# Recognition of a LytTR domain by an antibody Fv

The starting design was an antibody Fv set against a LytTR family DNA-binding domain-containing protein from Chromatiaceae. Its heavy chain lay across the target's C-terminal helix, a shorter helix and a neighboring strand, while its light chain met the far end of that strand and the nearby loops.

Target: MDVVYLRADQKYVSVCHPDGLLLIDGSLRTFERDFPDLLLRIHRNTLVARSRLLGLERRPDGSTCALLLDCNDTPVVSRRHLAEVRRWLREMRRSNDAE

Starting design: VH: QVQLKESGPGLVAPSQSLSITCTVSGFSLKNYAVHWVRQPPGKGLEWLGVISWSDITSYNSALMSRVSISKDNSKSQVFLKMKSLQTDDTAMYYCARDNYSDDDPSYFFGYWGQGTSVTVSS VL: QAVVTQESALTTSPGETVTLTCRSSTGAVTTSHTVNWVQEKPDHLFTGLIGGTSNRRPGVPARFSGSLIGDKAALTITGAQTEDEAIYFCALRYNKDTVFGGGTKLTVL

Modelled complex:
């Protein structure tokens, strides 16, 4: 539960957590498959913890970034994944409102 | 209409604990983060911490040993607890709602409560 | 501990353009700091103006804009009005902390 985001880094996966960075063997596809309720793909090279996603931020350069709790990094949401990420946020909020 | 309202004890003796409740309406705590901020008399703002929609907390690192934030989604209430109060903890205490964006600009301090005054004195 | 520094006071006149700045003790302010600007009016009326460096909250007048200038964040009021007399705080997001600046008292004469 300490994972904030995962990023593909050559042949390793970088694991970002509140206290630092860790390199591990594996692939983002495997993590996405094994933890679909916990991890959300935002970029071909990036998964974020769903519970730590505060929201999205449009930057002055026109890019959209993920805002994450306990993390200064703001990974880019790719254009390909942006619609899916927005849909997830909207559906999650609607489900929560339905109680 | 989004509203937040703080309720606290007013006066607290030194070395005692503080409990403040933020009661919210017009939105669900399951969808939004709530921050706690204080303002000592004649001074600026100090961020105390946040509780996310998913119940994850983050605290001001200088205060984290003394501060605890929790919430009850069903009661629409967020709680601030602080222990070991001293006179320099005298301040106005505010809760503020974060605004997550899927299509709109994001900002962390969009909606504020009116504040509650806490005085730490013998 | 990061320190966020703002001008303590600035004076302007109606119709003038004024820029308030926000500096981080840790280095240049970047978009990763997710700069927020907050306005305080009497009596303790706090309103968010800008988040994410440059994103204006809906309903905030267009004369308010946020940007990065050099190593600092900036709030620019283009064509200041008398009702803009207030205290303005910036907030910078760090990994585990959000830190407010000391606030800038803007006087409009």
């Amino acid at each position: 539960m300490d994972v904030v985001y995962l990023r593909a880094d050559q042949k390793y996966v970088s694991v970002c957590h509140p206290d630092g960075l860790l390199l591990i063997d594996g692939s983002l596809r495997t993590f996405e498959r094994d933890f679909p309720d916990l991890l959300l793909r935002i970029h071909r090279n990036t998964l974020v913890a769903r519970s730590r996603l505060l929201g999205l931020e449009r930057r002055p350069d026109g890019s959209t970034c993920a805002l994450l709790l306990d993390c200064n990094d703001t990974p880019v949401v790719s254009r390909r994944h942006l619609a899916e990420v927005r849909r997830w946020l909207r559906e999650m909020r609607r489900s929560n409102d339905a109680e | 209409q989004v509203q937040l309202k703080e309720s606290g004890p007013g006066l607290v003796a030194p070395s005692q604990s503080l409990s403040i409740t933020c009661t919210v309406s017009g939105f669900s705590l399951k969808n939004y983060a709530v921050h706690w901020v204080r303002q000592p008399p004649g001074k600026g703002l100090e961020w105390l911490g946040v509780i996310s929609w998913s119940d994850i907390t983050s605290y001001n690192s200088a205060l984290m040993s003394r501060v605890s934030i929790s919430k009850d989604n069903s009661k629409s209430q967020v709680f601030l607890k602080m222990k070991s109060l001293q006179t320099d903890d005298t301040a106005m205490y505010y809760c503020a709602r974060d605004n997550y964006s899927d299509d709109d600009p994001s900002y962390f301090f969009g909606y504020w409560g009116q504040g509650t005054s806490v005085t730490v004195s013998s | 501990q990061a320190v966020v520094t703002q001008e303590s006071a600035l004076t302007t006149s109606p119709g003038e353009t004024v820029t308030l700045t926000c500096r981080s003790s840790t280095g240049a302010v970047t978009t990763s700091h997710t700069v927020n600007w907050v306005q305080e009016k009497p009596d303790h009326l706090f309103t968010g103006l800008i988040g994410g460096t440059s994103n204006r909250r809906p309903g905030v007048p267009a004369r308010f804009s946020g940007s990065l200038i050099g190593d600092k964040a900036a709030l620019t009021i283009t064509g200041a009005q008398t009702e803009d007399e207030a205290i303005y705080f910036c907030a910078l997001r760090y990994n585990k902390d959000t830190v407010f600046g000391g606030g800038t008292k803007l006087t409009v004469l």

All structures and outcomes described here were predicted by computation, and none was checked in the laboratory. Binder residues carry the prefix H: (heavy) or L: (light), target residues have none, and numbering is sequential along each chain. Each mutant was made from, and compared with, the best design so far, called the incumbent.

## CDR-L2 beside the strand

L:Gly52 to Glu was strongly disfavored by the calculation. The glycine had only grazed Glu57 and Arg58, and the mutant could not be placed reliably on the target. A long acidic side chain may have lacked room here, or been repelled by Glu57.

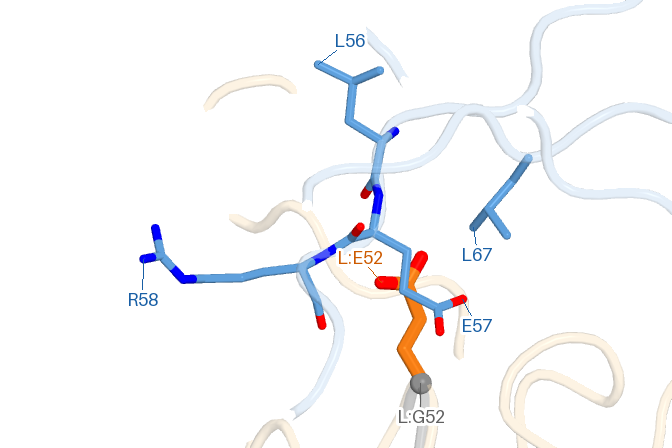
L:Gly52 to Glu, laid onto the incumbent's pose near Leu56, Glu57, Arg58 and Leu67, with the old side chain gray, the new one orange and target residues blue. Dashes in these pictures mark polar contacts in a single prediction; the text follows the consensus of the predictions, so the two can differ.

L:Gly52 to Ala also ranked far worse, again with no dependable binding geometry. Alanine adds only a methyl group, so charge could not account for both results. More likely the position required glycine's small size or its backbone freedom.

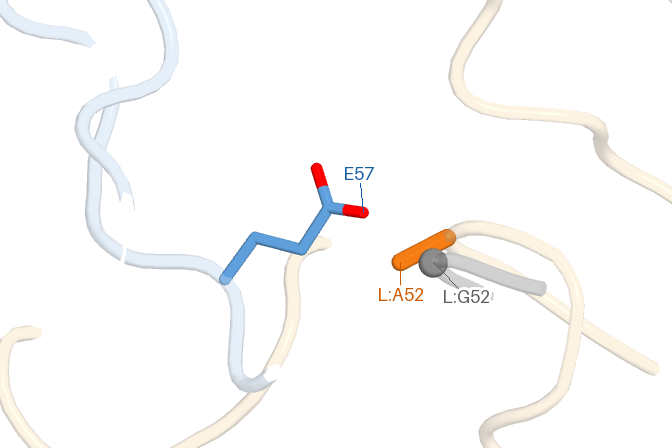
L:Gly52 to Ala, shown with Glu57.

## CDR-H3 along the strand and helix

H:Tyr100 to Val was predicted to bind worse. The tyrosine had rested against Leu54, Gly55 and Arg93, with its backbone hydrogen-bonded to Arg93. The mutant's placement was uncertain, but a short, branched side chain probably could not span strand and helix as tyrosine did.

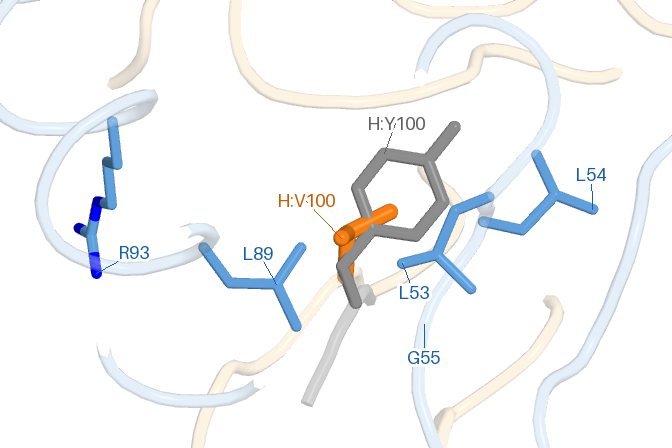
H:Tyr100 to Val, with Leu53, Leu54, Gly55, Leu89 and Arg93.

H:Pro105 to Leu was computed to be highly favorable and became the incumbent. Proline had made no persistent contact, whereas leucine lay along Leu56, Glu57 and Arg58. Even charged residues offer nonpolar carbon near the backbone, and covering it plausibly helped, as may the removal of proline's rigid ring.

The surrounding contacts shifted too. H:Asp104 settled against Arg86, the H:Asp102 backbone bonded to Arg90, and H:Ser58 met Leu69. H:Tyr100 gave up its packing against Leu54 and Gly55 and its backbone bond to Arg93.

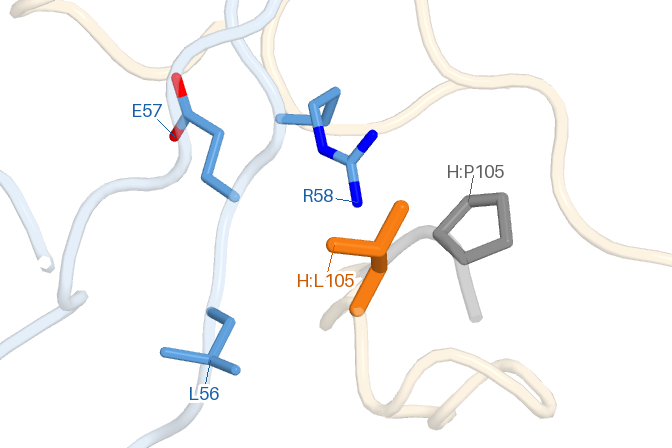
H:Pro105 to Leu, with Leu56, Glu57 and Arg58.

## The margins of CDR-H2 and CDR-L2

H:Val50 to Trp together with L:Ser54 to Thr ranked far below the incumbent. The original residues had merely brushed Leu69 and Pro60, respectively, and the mutant found no trustworthy pose. Crowding by the bulky indole seemed the likelier cause, though the pairing left this unresolved.

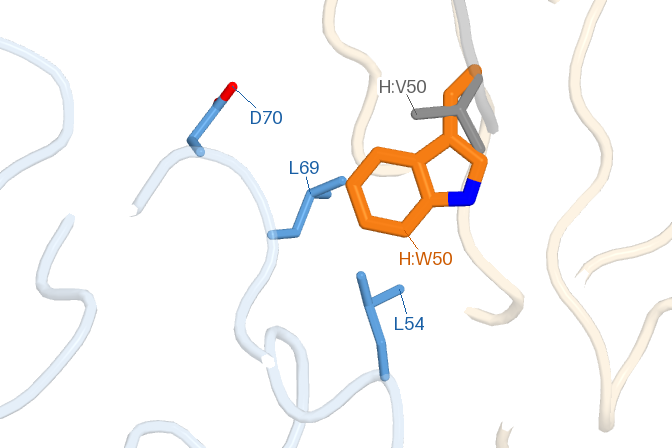
H:Val50 to Trp, laid onto the incumbent's pose near Leu54, Leu69 and Asp70.

## Polar contacts with the strand

H:Tyr100 to Phe was disfavored by the calculation. The ring still leaned on Arg93, but the hydrogen bond that tyrosine made to the Leu54 backbone in this incumbent was gone. Farther off, L:Thr31 lost a bond to Arg59 and L:Lys96 its contact with Asp70. Taken with the valine mutant, this suggested that both tyrosine's reach and its hydroxyl mattered.

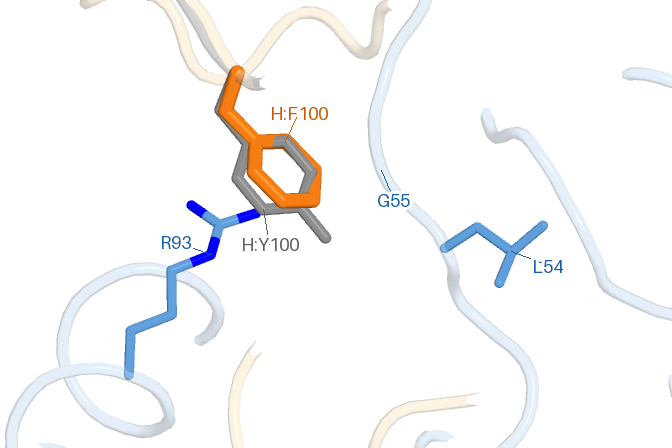
H:Tyr100 to Phe, with Leu54, Gly55 and Arg93.

H:Gly26 to Met with L:Thr34 to Ser was predicted to bind better, and both mutations were carried forward. Neither glycine nor methionine at H:26 engaged the target steadily. L:Ser34 kept threonine's hydrogen bond to Glu57 while losing its contact with Leu67. These contacts did not explain the gain, and neither mutation could be credited alone.

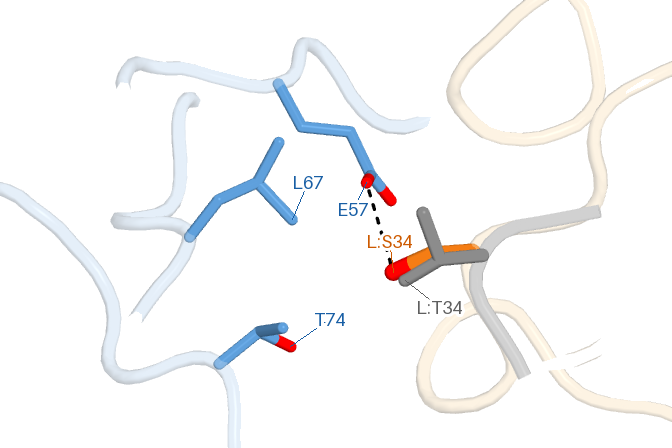
L:Thr34 to Ser, with Glu57, Leu67 and Thr74.

## Heavy-chain contacts around the helices

H:Trp53 to His combined with H:Tyr100 to Phe ranked worse. Tryptophan had nestled among Arg50, Ser51, Trp88 and Met92 and donated a hydrogen bond to the Leu53 backbone; histidine made only glancing contact there. Phenylalanine stayed against Arg93, and new contacts from H:Ser28 to Asn96 and H:Tyr32 to Arg93 evidently did not compensate. Since the phenylalanine mutation had already been unfavorable alone, histidine's share was unclear.

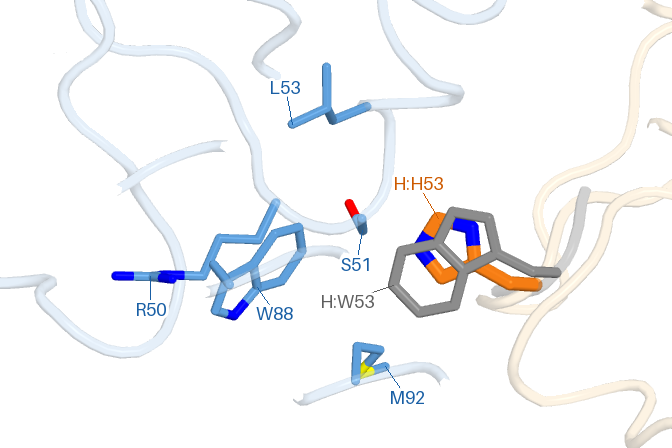
H:Trp53 to His, with Arg50, Ser51, Leu53, Trp88 and Met92.

H:Asn31 to Ser with H:Ser106 to Val left the ranking essentially unchanged, so the incumbent stayed. H:Ser31 preserved the bonds to Asp97 and the Arg93 backbone but not the one to Asn96. H:Val106 kept the main-chain bond to Leu56 and traded serine's bond to the Leu54 backbone for nonpolar contact with Leu67. Elsewhere, H:Tyr100 bonded to the Leu54 backbone and H:Asp104 to that of Leu56, while H:Trp53 lost its bond to Leu53. Gains and losses appeared to cancel.

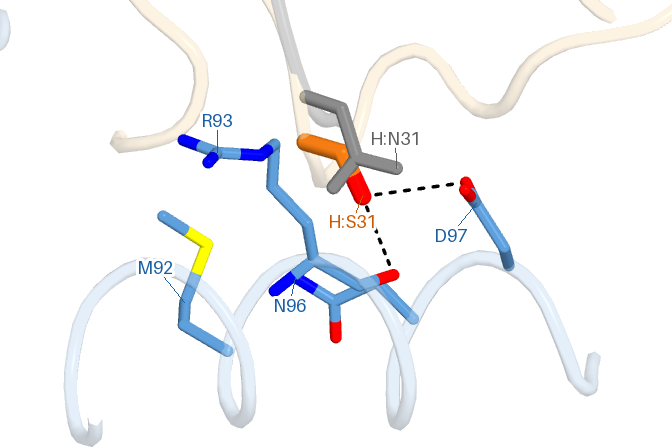
H:Asn31 to Ser, with Met92, Arg93, Asn96 and Asp97.

H:Trp53 to His on its own was computed to be unfavorable. Of tryptophan's contacts only Met92 remained, and H:Asn31 lost its bond to the Arg93 backbone. H:Tyr100 and H:Asp104 gained bonds to the strand backbone, without making up the difference. The smaller ring was apparently unable to fill the space between the helices.

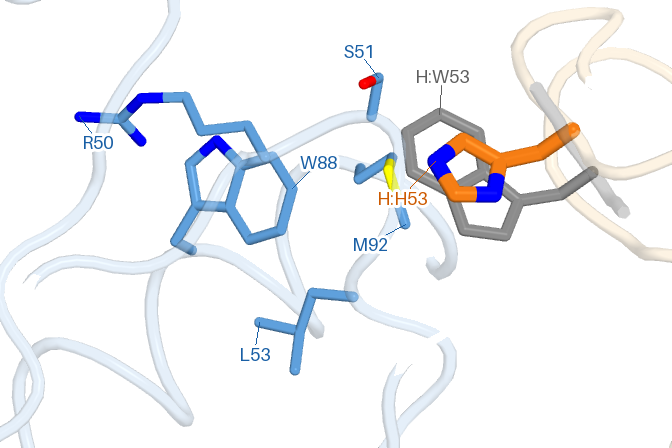
H:Trp53 to His, with Arg50, Ser51, Leu53, Trp88 and Met92.

H:Asn31 to Ser paired with H:Ser52 to Val was predicted to bind worse. This time H:Ser31 touched Arg93 but kept none of asparagine's hydrogen bonds. H:Val52 pressed against Leu54 and Leu69, which serine had only skimmed, and L:Asn95 gained a main-chain bond to Cys71. However, H:Asp103 lost its salt bridge to Arg58, and H:Asp104 its packing against Arg86 and Arg90. Because H:Ser31 had been tolerated in another pairing, the valine may have shifted the heavy chain, though it was never tested alone.

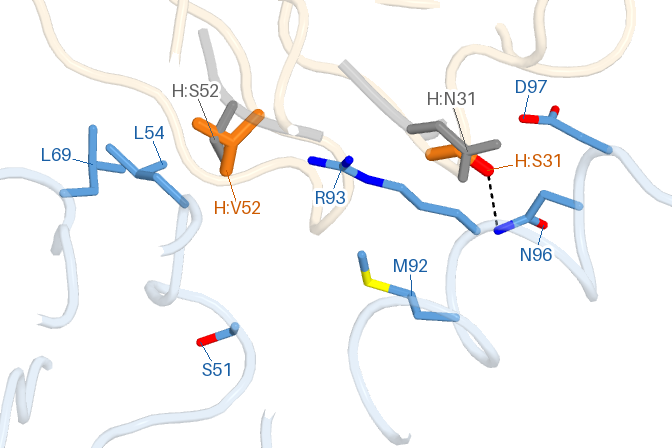
H:Asn31 to Ser and H:Ser52 to Val, with Ser51, Leu54, Leu69, Met92, Arg93, Asn96 and Asp97.

## The light chain at the target's loops

L:Ser32 to Tyr with L:Lys96 to Met was computed to be highly unfavorable. Tyrosine lay against Arg59, where serine had made only slight contact. Lysine had formed a salt bridge with Asp19, bonded to the Pro18 backbone and touched Pro18 and Asp70; methionine merely grazed Asp70. The heavy chain also lost contacts with Arg58, Arg90 and Arg93. Removing a positive charge from this acidic patch was a plausible cause, although tyrosine could have contributed.

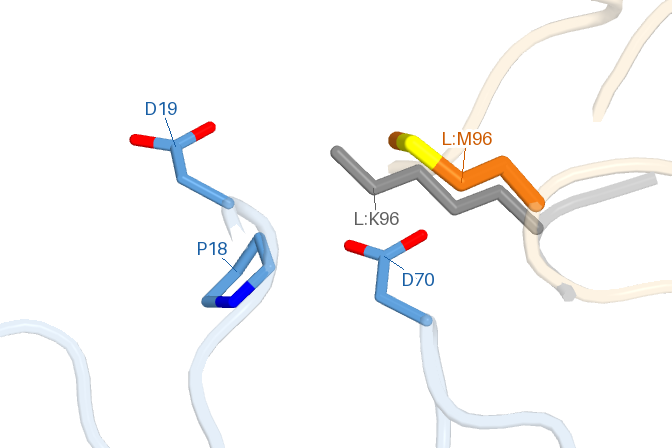
L:Lys96 to Met, with Pro18, Asp19 and Asp70.

## The strand backbone and the space between the helices

The calculation strongly disfavored H:Ser106 to Asp with L:Tyr94 to Phe. Aspartate retained the main-chain bond to Leu56 but lost serine's contacts with Leu54 and Gly55, while H:Asp102 and H:Asp104 lost contacts with Arg90. Either ring at L:94 hardly reached Asn72. A carboxylate cannot normally donate a hydrogen bond to a backbone carbonyl and is costly to bury. Since neutral valine had been tolerated at H:106 in another pair, charge was the likelier problem.

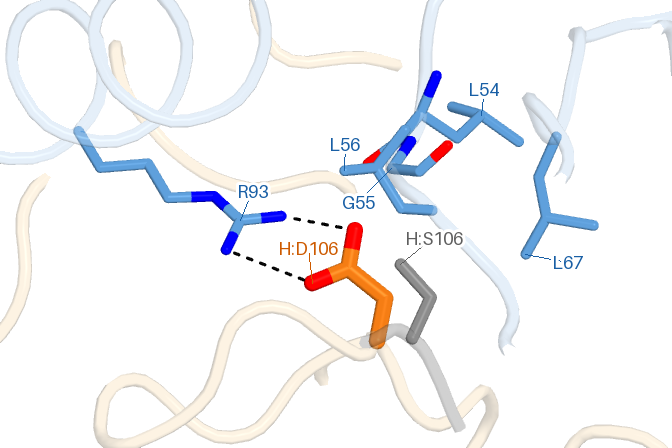
H:Ser106 to Asp, with Leu54, Gly55, Leu56, Leu67 and Arg93.

H:Trp53 to Glu with H:Ser54 to Thr was predicted to bind much worse. Threonine reproduced serine's contacts with Ser51. Glutamate formed a salt bridge with Arg93 but gave up all of tryptophan's contacts, and the bonds from H:Lys30 to Asn96 and H:Ser106 to Leu54 disappeared. As with histidine, the loss of the broad indole surface probably mattered, and an ion pair did not appear to replace it.

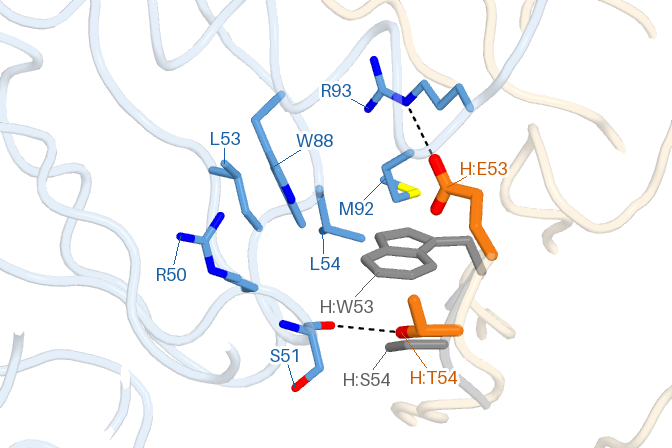
H:Trp53 to Glu and H:Ser54 to Thr, with Arg50, Ser51, Leu53, Leu54, Trp88, Met92 and Arg93.

## The leucine patch

H:Ser58 to Tyr with H:Phe108 to Asp ranked far worse. Serine had touched Leu69 and bonded to Asp70, and phenylalanine had covered Leu54 and Leu67. The mutant's position on the target was too uncertain to interpret. A charge against the leucines, crowding by tyrosine, or both could have been responsible.

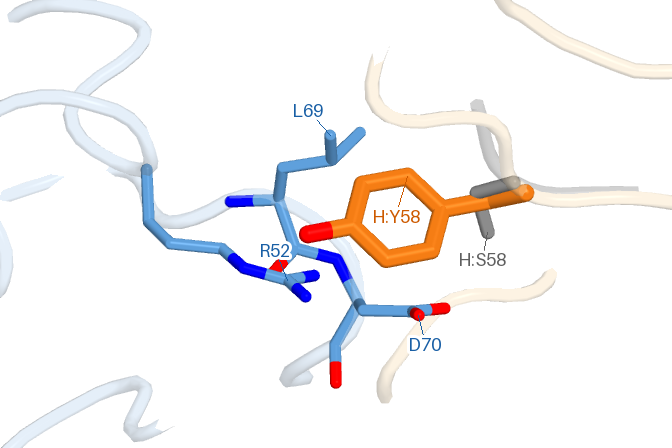
H:Ser58 to Tyr, laid onto the incumbent's pose near Arg52, Leu69 and Asp70.

## What the target asked of a binder

The best design carried H:Pro105 to Leu, H:Gly26 to Met and L:Thr34 to Ser. It ranked far better than the start, and its interface was predicted with moderate confidence.

Final design: VH: QVQLKESGPGLVAPSQSLSITCTVSMFSLKNYAVHWVRQPPGKGLEWLGVISWSDITSYNSALMSRVSISKDNSKSQVFLKMKSLQTDDTAMYYCARDNYSDDDLSYFFGYWGQGTSVTVSS VL: QAVVTQESALTTSPGETVTLTCRSSTGAVTTSHSVNWVQEKPDHLFTGLIGGTSNRRPGVPARFSGSLIGDKAALTITGAQTEDEAIYFCALRYNKDTVFGGGTKLTVL

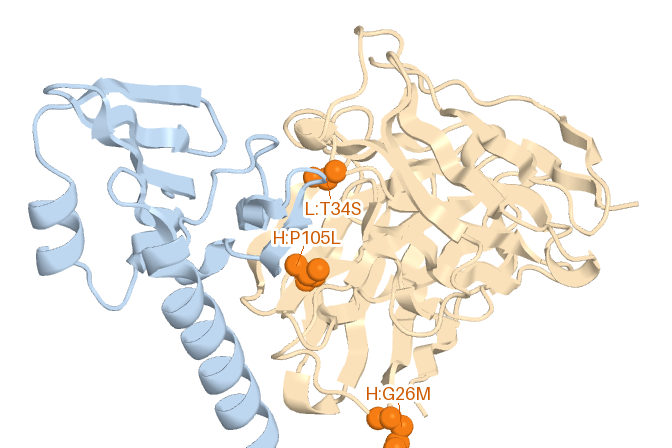
The final complex, with the target pale blue, the binder pale orange and the side chains that differ from the start as orange spheres.

The predictions favored a large aromatic residue between the helices, supplied by H:Trp53, and nonpolar cover for the strand from Leu56 to Arg58, supplied by H:Leu105. Tyrosine was preferred at H:100 beside Arg93, although its bond to Leu54 came and went between models. Less directly, the results supported a hydrophobic H:108 over Leu54 and Leu67 and a small, uncharged H:106 against the strand backbone.

Complementary polar groups surrounded this core in the final model. H:Asp103 met Arg58, H:Asp104 met Arg86, Arg90 and Arg93, and L:Lys96 met Asp19, while H:Asn31 and L:Ser34 bonded to the C-terminal helix and Glu57, respectively. None of these contacts was tested in isolation.

The predictions argued most clearly against replacing L:Gly52, even with alanine, and against shrinking H:Trp53 or H:Tyr100. On the weaker evidence of paired mutations, they also disfavored added bulk at H:50, H:52 or H:58, acidic residues at H:106 or H:108, and loss of the positive charge at L:96.